The binder covered a mostly helical surface of an acyl-CoA dehydrogenase family protein from Bradyrhizobium sp. ISRA463, where alanines and aromatic side chains lay beside charged patches. All structures and binding effects described here were predicted by computation, not measured in a laboratory.

Target: MDEIARIGAEGAGFKGAQNALNATRFANAAATLGIAQRCYDMMVEYAKGRVLFGGALSDKQAIQSMIVDSWIEIQQNRLMMYTCAEKHDRGEETRVGASMTKLTCTEMVGRVIDRAIQIHGGAGCTYESPLAHWYDTQRMSRIWVGPSEVLKYRVLARHLLTSTGI

Starting minibinder: SDPEPNDTRALVTLLVRAESADDDEEQLRLTRRYERKLFEKLVEAIEETDDPELREELIAEGDETAMLIAERDGDPELYRRYRRRIRRR

Predicted starting complex, target first:
Amino acid sequence: MDEIARIGAEGAGFKGAQNALNATRFANAAATLGIAQRCYDMMVEYAKGRVLFGGALSDKQAIQSMIVDSWIEIQQNRLMMYTCAEKHDRGEETRVGASMTKLTCTEMVGRVIDRAIQIHGGAGCTYESPLAHWYDTQRMSRIWVGPSEVLKYRVLARHLLTSTGI
Amino acid sequence: SDPEPNDTRALVTLLVRAESADDDEEQLRLTRRYERKLFEKLVEAIEETDDPELREELIAEGDETAMLIAERDGDPELYRRYRRRIRRR
Repeated sequence: MDEIARIGAEGAGFKGAQNALNATRFANAAATLGIAQRCYDMMVEYAKGRVLFGGALSDKQAIQSMIVDSWIEIQQNRLMMYTCAEKHDRGEETRVGASMTKLTCTEMVGRVIDRAIQIHGGAGCTYESPLAHWYDTQRMSRIWVGPSEVLKYRVLARHLLTSTGI
Repeated sequence: SDPEPNDTRALVTLLVRAESADDDEEQLRLTRRYERKLFEKLVEAIEETDDPELREELIAEGDETAMLIAERDGDPELYRRYRRRIRRR
């Protein structure tokens, strides 16, 4: 039995409607984080190997800024995602955590893809590069079937503005 | 020592690895199987819940999952088939 089949069995199929919803939101967040990590690795590899007027691309401050910003945002989302996933596994309420994680990861991956395309220039615009494909599919995932509006306003804002958590 | 594996932590770890990997065939295989499993759990949850607001959320996630499955397979008829299962009355 492979790992994915075992996960379903061990979680009792993520029992209950809320847990099934949370699991889907964590899965989407994890997928976007993985894509962002792949884009980041491509950005670094390209910047270190490319020489333009005035030196290596990796020496340009604008390129350094995009790489650093992407790395920081990925680390922030990774830590938040794993923290929320561990709380979910402990049986703690994580509807807020699952929704927050999906919202921020799907928005973050768009920024990382945009930066990766910017760094690659003309090479990033070719269909031989996966960046153009990810740009199309991941941009649509942020607005796909109304996901960000539901997460932000009907889940997160409602929780924050109606809870007593001081 | 390492923490014990559990369902949610293991799920996100596996999917991050699959999506960040260079091997497109392995990534596709893992993602395709996982999406179908999640869709089946969403169908079960939609049928079992009496909370109409939660049911609406589940249907929205089911629509998203059905579309991702259909896009990966390049089969728009598959989307209609999956969508029909989550919007039954």

The 89-residue binder laid helix 1 against the target's F26, A30 and Y82, helix 2 along its A17 to T24, and helix 3 across its R25, K102 and W144. Each trial mutated the parent sequence, meaning the best design so far.

Trial 1 combined E19→S, L38→Y, E61→T and M67→A, and predicted affinity was lower. In helix 3, threonine gave up E61's salt bridges to target R25 and K102, while alanine lost M67's packing on target W144. The loop serine no longer reached target I35. These losses probably outweighed the tyrosine's added contact with target A23.

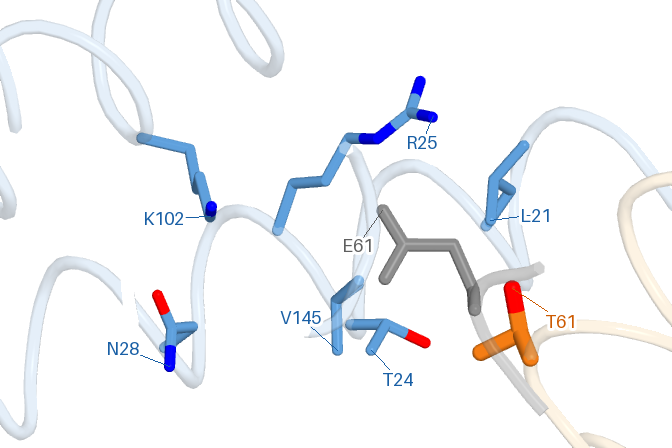
E61→T near target L21, R25 and K102, with the old side chain gray, the new one orange and target residues blue. The close-ups each come from a single predicted structure, whose polar contacts are dashed; the discussion ignores those that don't recur across predictions.

With A21→D, R33→K, L38→H and E56→R in trial 2, predicted affinity was much lower. In helix 2, histidine added a hydrogen bond to target T24, but lysine did not keep R33's salt bridge to target D2. Neither the new aspartate nor the new arginine made steady contact, and binder E61 lost target K102.

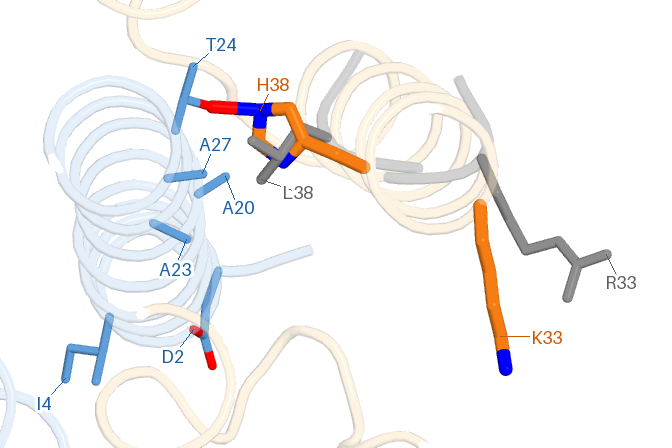
L38→H and R33→K near target D2 and T24.

Trial 3 introduced A10→V, L11→Y, K41→L and L42→K, giving much lower predicted affinity. All four gained contacts, including tyrosine with target I4, I7 and A27, and lysine with target T24. Elsewhere, however, the binder lost its hydrogen bond to target Y82 and its salt bridges to target K102, suggesting that the new side chains disturbed the wider fit.

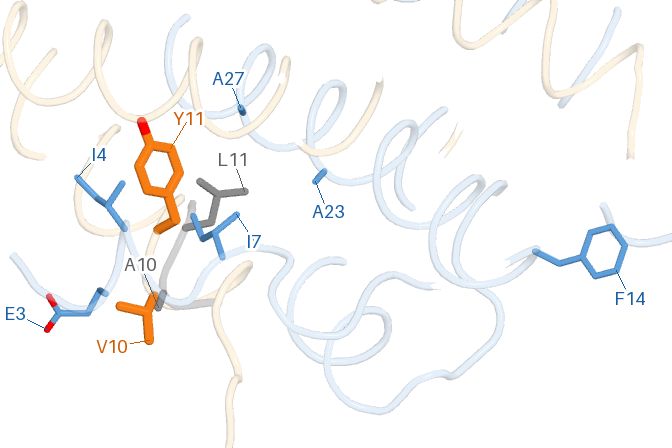
L11→Y and A10→V near target E3, I4, I7 and A27.

In trial 4, R9→G, K41→R and E57→I left predicted affinity far lower, and the binder could not be placed reliably. Binder R9 had paired with target E86, and binder E57 with target R25 and R95. Neither replacement could form salt bridges, and glycine may also have loosened helix 1.

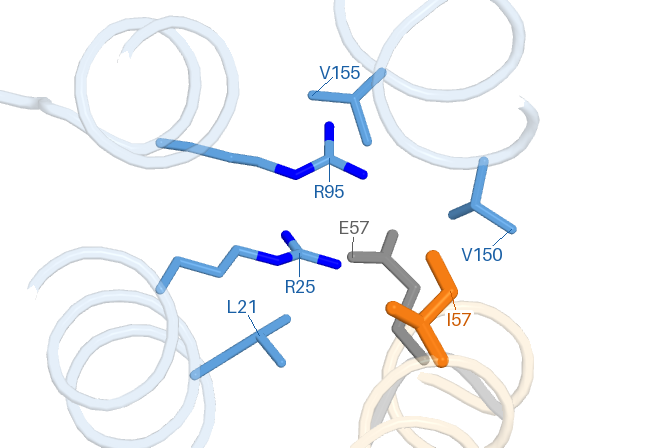
E57→I laid onto the parent's pose, near target L21, R25 and R95.

For trial 5, the mutations were D7→N, T49→F, E61→A and E64→M, and predicted affinity was higher. Phenylalanine, in the loop after helix 2, packed on target G13, F14 and A17, where threonine had only grazed A17. Methionine exchanged a salt bridge to target K102 for packing on target N28 and V145, and asparagine rested against target D89. The pose shifted, and the new packing plausibly offset the loss of E61's salt bridges. This became the parent sequence.

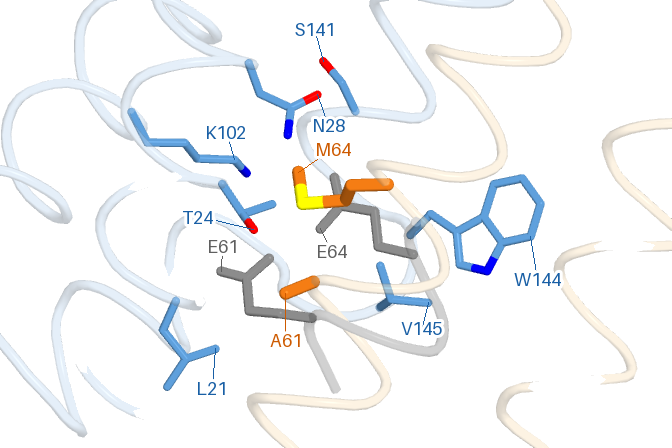
E64→M and E61→A near target T24, N28, K102 and V145.

Trial 6 tested N6→M, V16→L and E57→W, for which predicted affinity was lower. Tryptophan lay against target L21, R25 and V150, but bulk apparently could not replace glutamate's pairing with target R25 and R95. In helix 1, leucine kept target L33 but lost A30, while the methionine found no lasting partner.

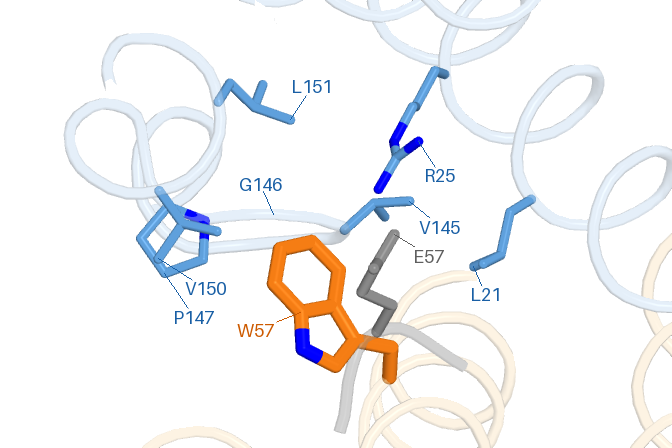
E57→W near target L21, R25 and V150.

After N7→D, E53→K and L54→I in trial 7, predicted affinity was about the same. Lysine in helix 3 lost a salt bridge to target R158 and brought like charge near target R154, and isoleucine lost target F14. A backbone hydrogen bond from binder D7 to target D89 may have helped compensate. The parent sequence was kept.

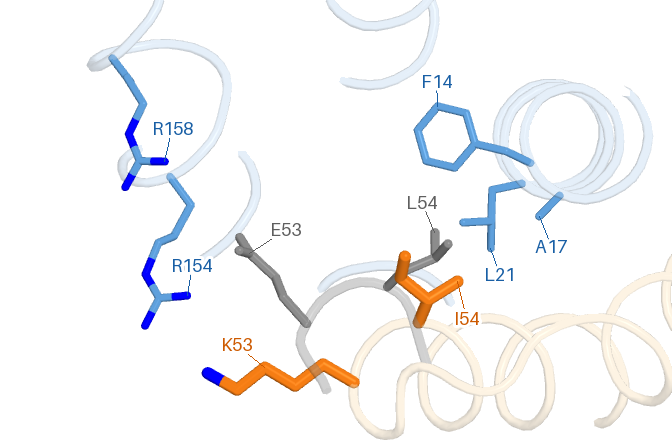
L54→I and E53→K near target F14, R154 and R158.

Trial 8 brought together V12→A, S20→K and E53→K, and predicted affinity was far lower. Binder V12 had nestled among target F26, A30, M81 and Y82, contacts that the smaller alanine lost as the pose moved. Neither lysine engaged the target. Since E53→K had been tolerated in trial 7, the lost hydrophobic packing seemed the likelier cause.

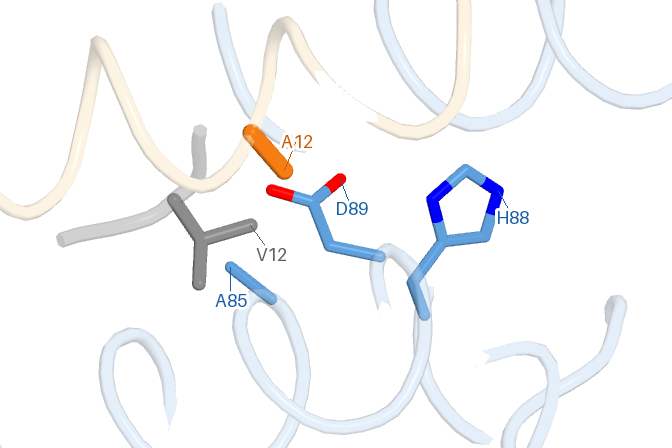
V12→A near target A85, H88 and D89, with the old binder laid onto the new pose.

T13→D, A61→E and E71→D made up trial 9, and predicted affinity was higher. In a shifted pose, the restored E61 bridged target R25 and K102 and hydrogen-bonded to target N28, now with M64 beside it in the binder. Aspartates 13 and 71 kept their hydrogen bonds to target Y82 and H133, respectively, and also packed against them. Charge pairing likely helped, though no mutation was tested alone. All three passed into the parent sequence.

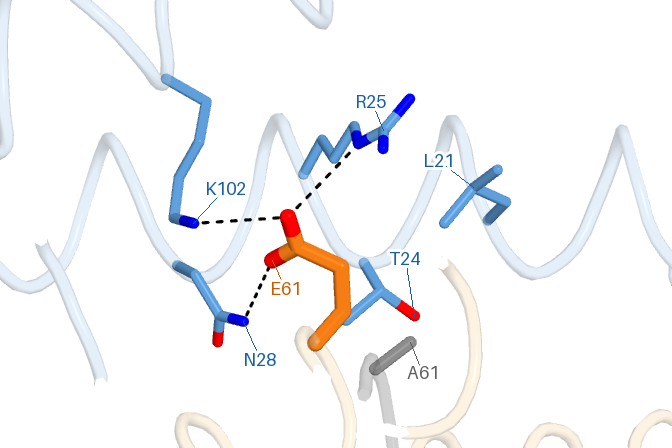
A61→E near target R25, N28 and K102.

Trial 10 made R9→V, V12→Y, D63→F and D71→L; predicted affinity was much lower, and no trustworthy pose emerged. Tyrosine may have been too large for the space that binder V12 had filled. Valine at 9 and leucine at 71 also lacked the polar groups that had engaged target E86 and H133.

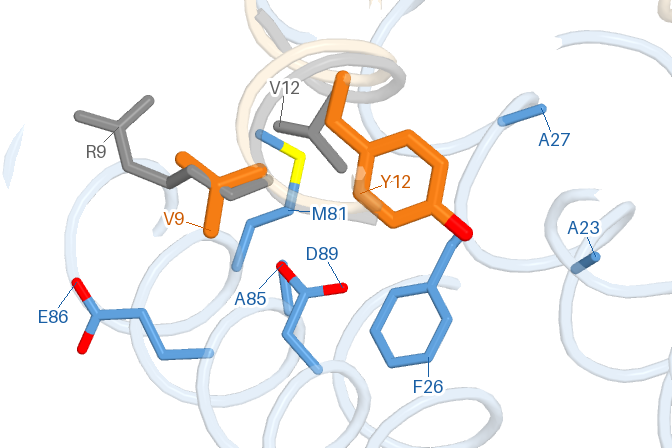
V12→Y and R9→V near target F26, M81 and E86.

The mutations E4→I, E56→K, L58→F and E61→I in trial 11 gave far lower predicted affinity. Isoleucine 61 touched target T24 and V145 but forfeited the bonds to target R25, N28 and K102, and lysine ended E56's pairing with target R154. Phenylalanine added contact with target A17, apparently too little to make up for removing acids from this basic patch.

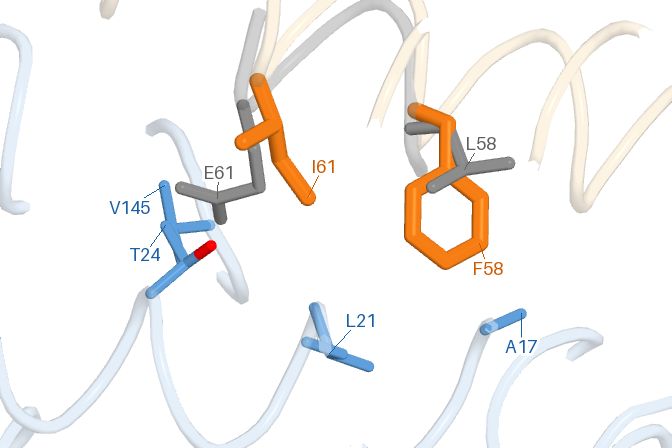
E61→I and L58→F near target A17, L21 and T24, with the old binder laid onto the new pose.

When trial 12 applied N7→R, D13→M and E57→R, predicted affinity was much lower. Arginine 57 made no steady contact, plausibly repelled by target R25 and R95, the glutamate's former partners. Methionine still lay on target Y82 but without the hydrogen bond, and arginine 7 only brushed target D89.

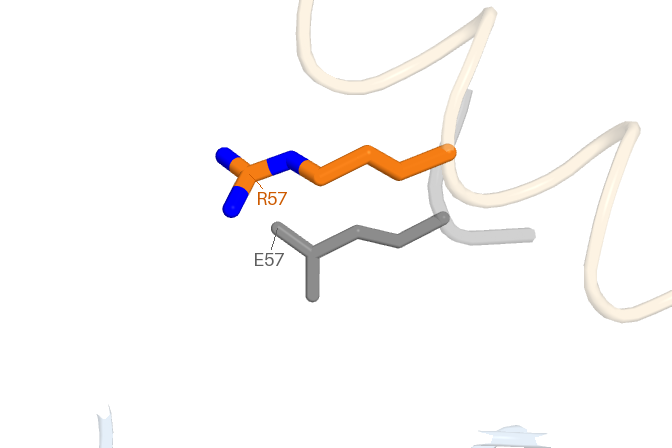
E57→R, with the old binder laid onto the new pose and no target residue close enough to draw.

Trial 13 carried T8→V, R9→A and E19→A, with predicted affinity far lower. Valine preserved threonine's packing but, lacking a hydroxyl, lost the side-chain hydrogen bonds to target H88 and D89. Alanine 9 let go of target Y82 and E86, and alanine 19 of target I35 and W134. Helix 1 probably lost much of its anchoring.

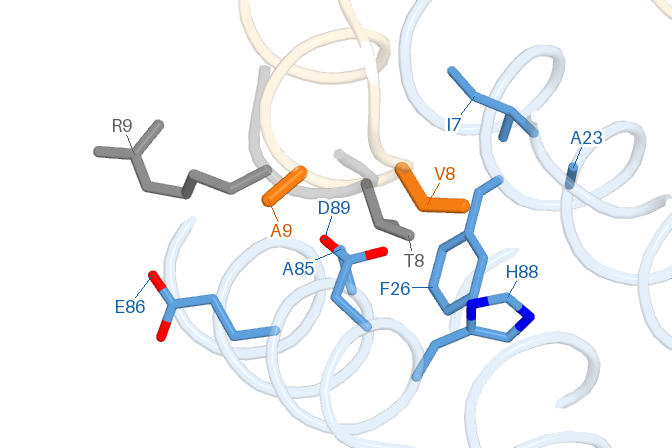
T8→V and R9→A near target F26, E86, H88 and D89.

In trial 14, N6→D, R9→A and M64→E yielded lower predicted affinity. Alanine again kept only its backbone bond to target D89, and the loop aspartate had no steady partner. Glutamate regained a salt bridge to target K102 but lost methionine's packing on target T106 and W144. The milder penalty suggested that R9→A alone did not explain trial 13.

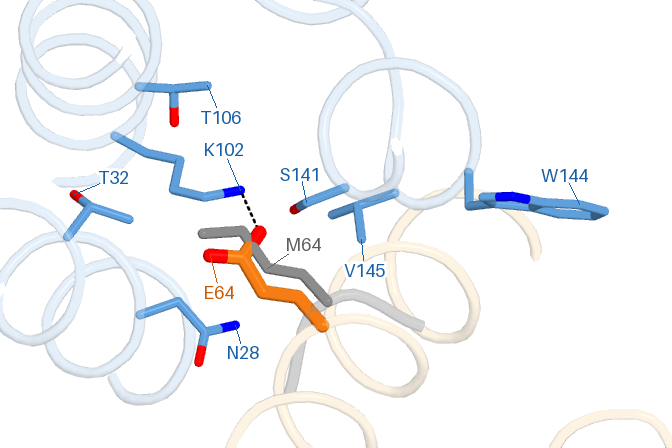
M64→E near target K102, T106 and W144.

With R9→Y, A60→F and M67→F in trial 15, predicted affinity was essentially unchanged. Tyrosine preserved packing on target Y82 and E86 without the salt bridge. In helix 3, the phenylalanines at 60 and 67 extended to target V150 and M140, respectively, perhaps balancing that loss. The parent sequence stayed.

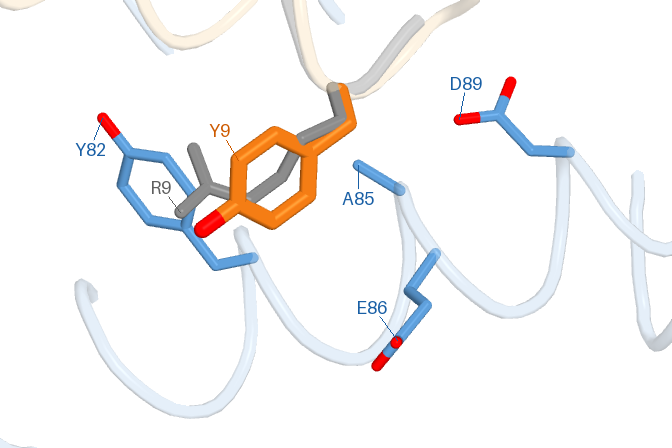
R9→Y near target Y82, E86 and D89.

The best design came from trial 9, carrying D7→N, T13→D, T49→F, E64→M and E71→D relative to the start. Its predicted affinity was higher than the starting design's, and its interface was modelled with confidence.

Final sequence: SDPEPNNTRALVDLLVRAESADDDEEQLRLTRRYERKLFEKLVEAIEEFDDPELREELIAEGDMTAMLIADRDGDPELYRRYRRRIRRR

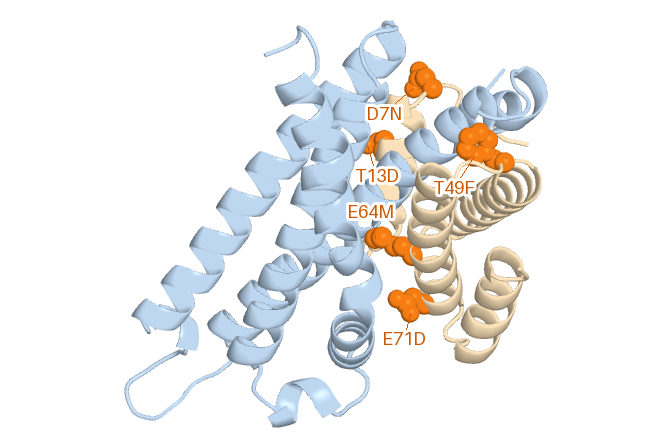
The whole final complex, with the target pale blue, the binder pale orange and side chains that differ from the start as orange spheres.

Because mutations always came in groups, the preferences at single positions remained inferences. In helix 1, the predictions favored threonine at 8 for target H88 and D89, a large side chain at 9 against target Y82 and E86, valine at 12 beside target F26 and M81, and a hydrogen-bonding residue at 13. In helix 3 they favored glutamates at 57 and 61, facing target R25, R95 and K102, although alanine at 61 was tolerated alongside added packing. Hydrophobic residues suited binder position 49, by target F14, and positions 64 and 67, by target W144. The changes to avoid were shrinking position 9, shrinking or enlarging position 12, and putting positive or hydrophobic side chains at 57.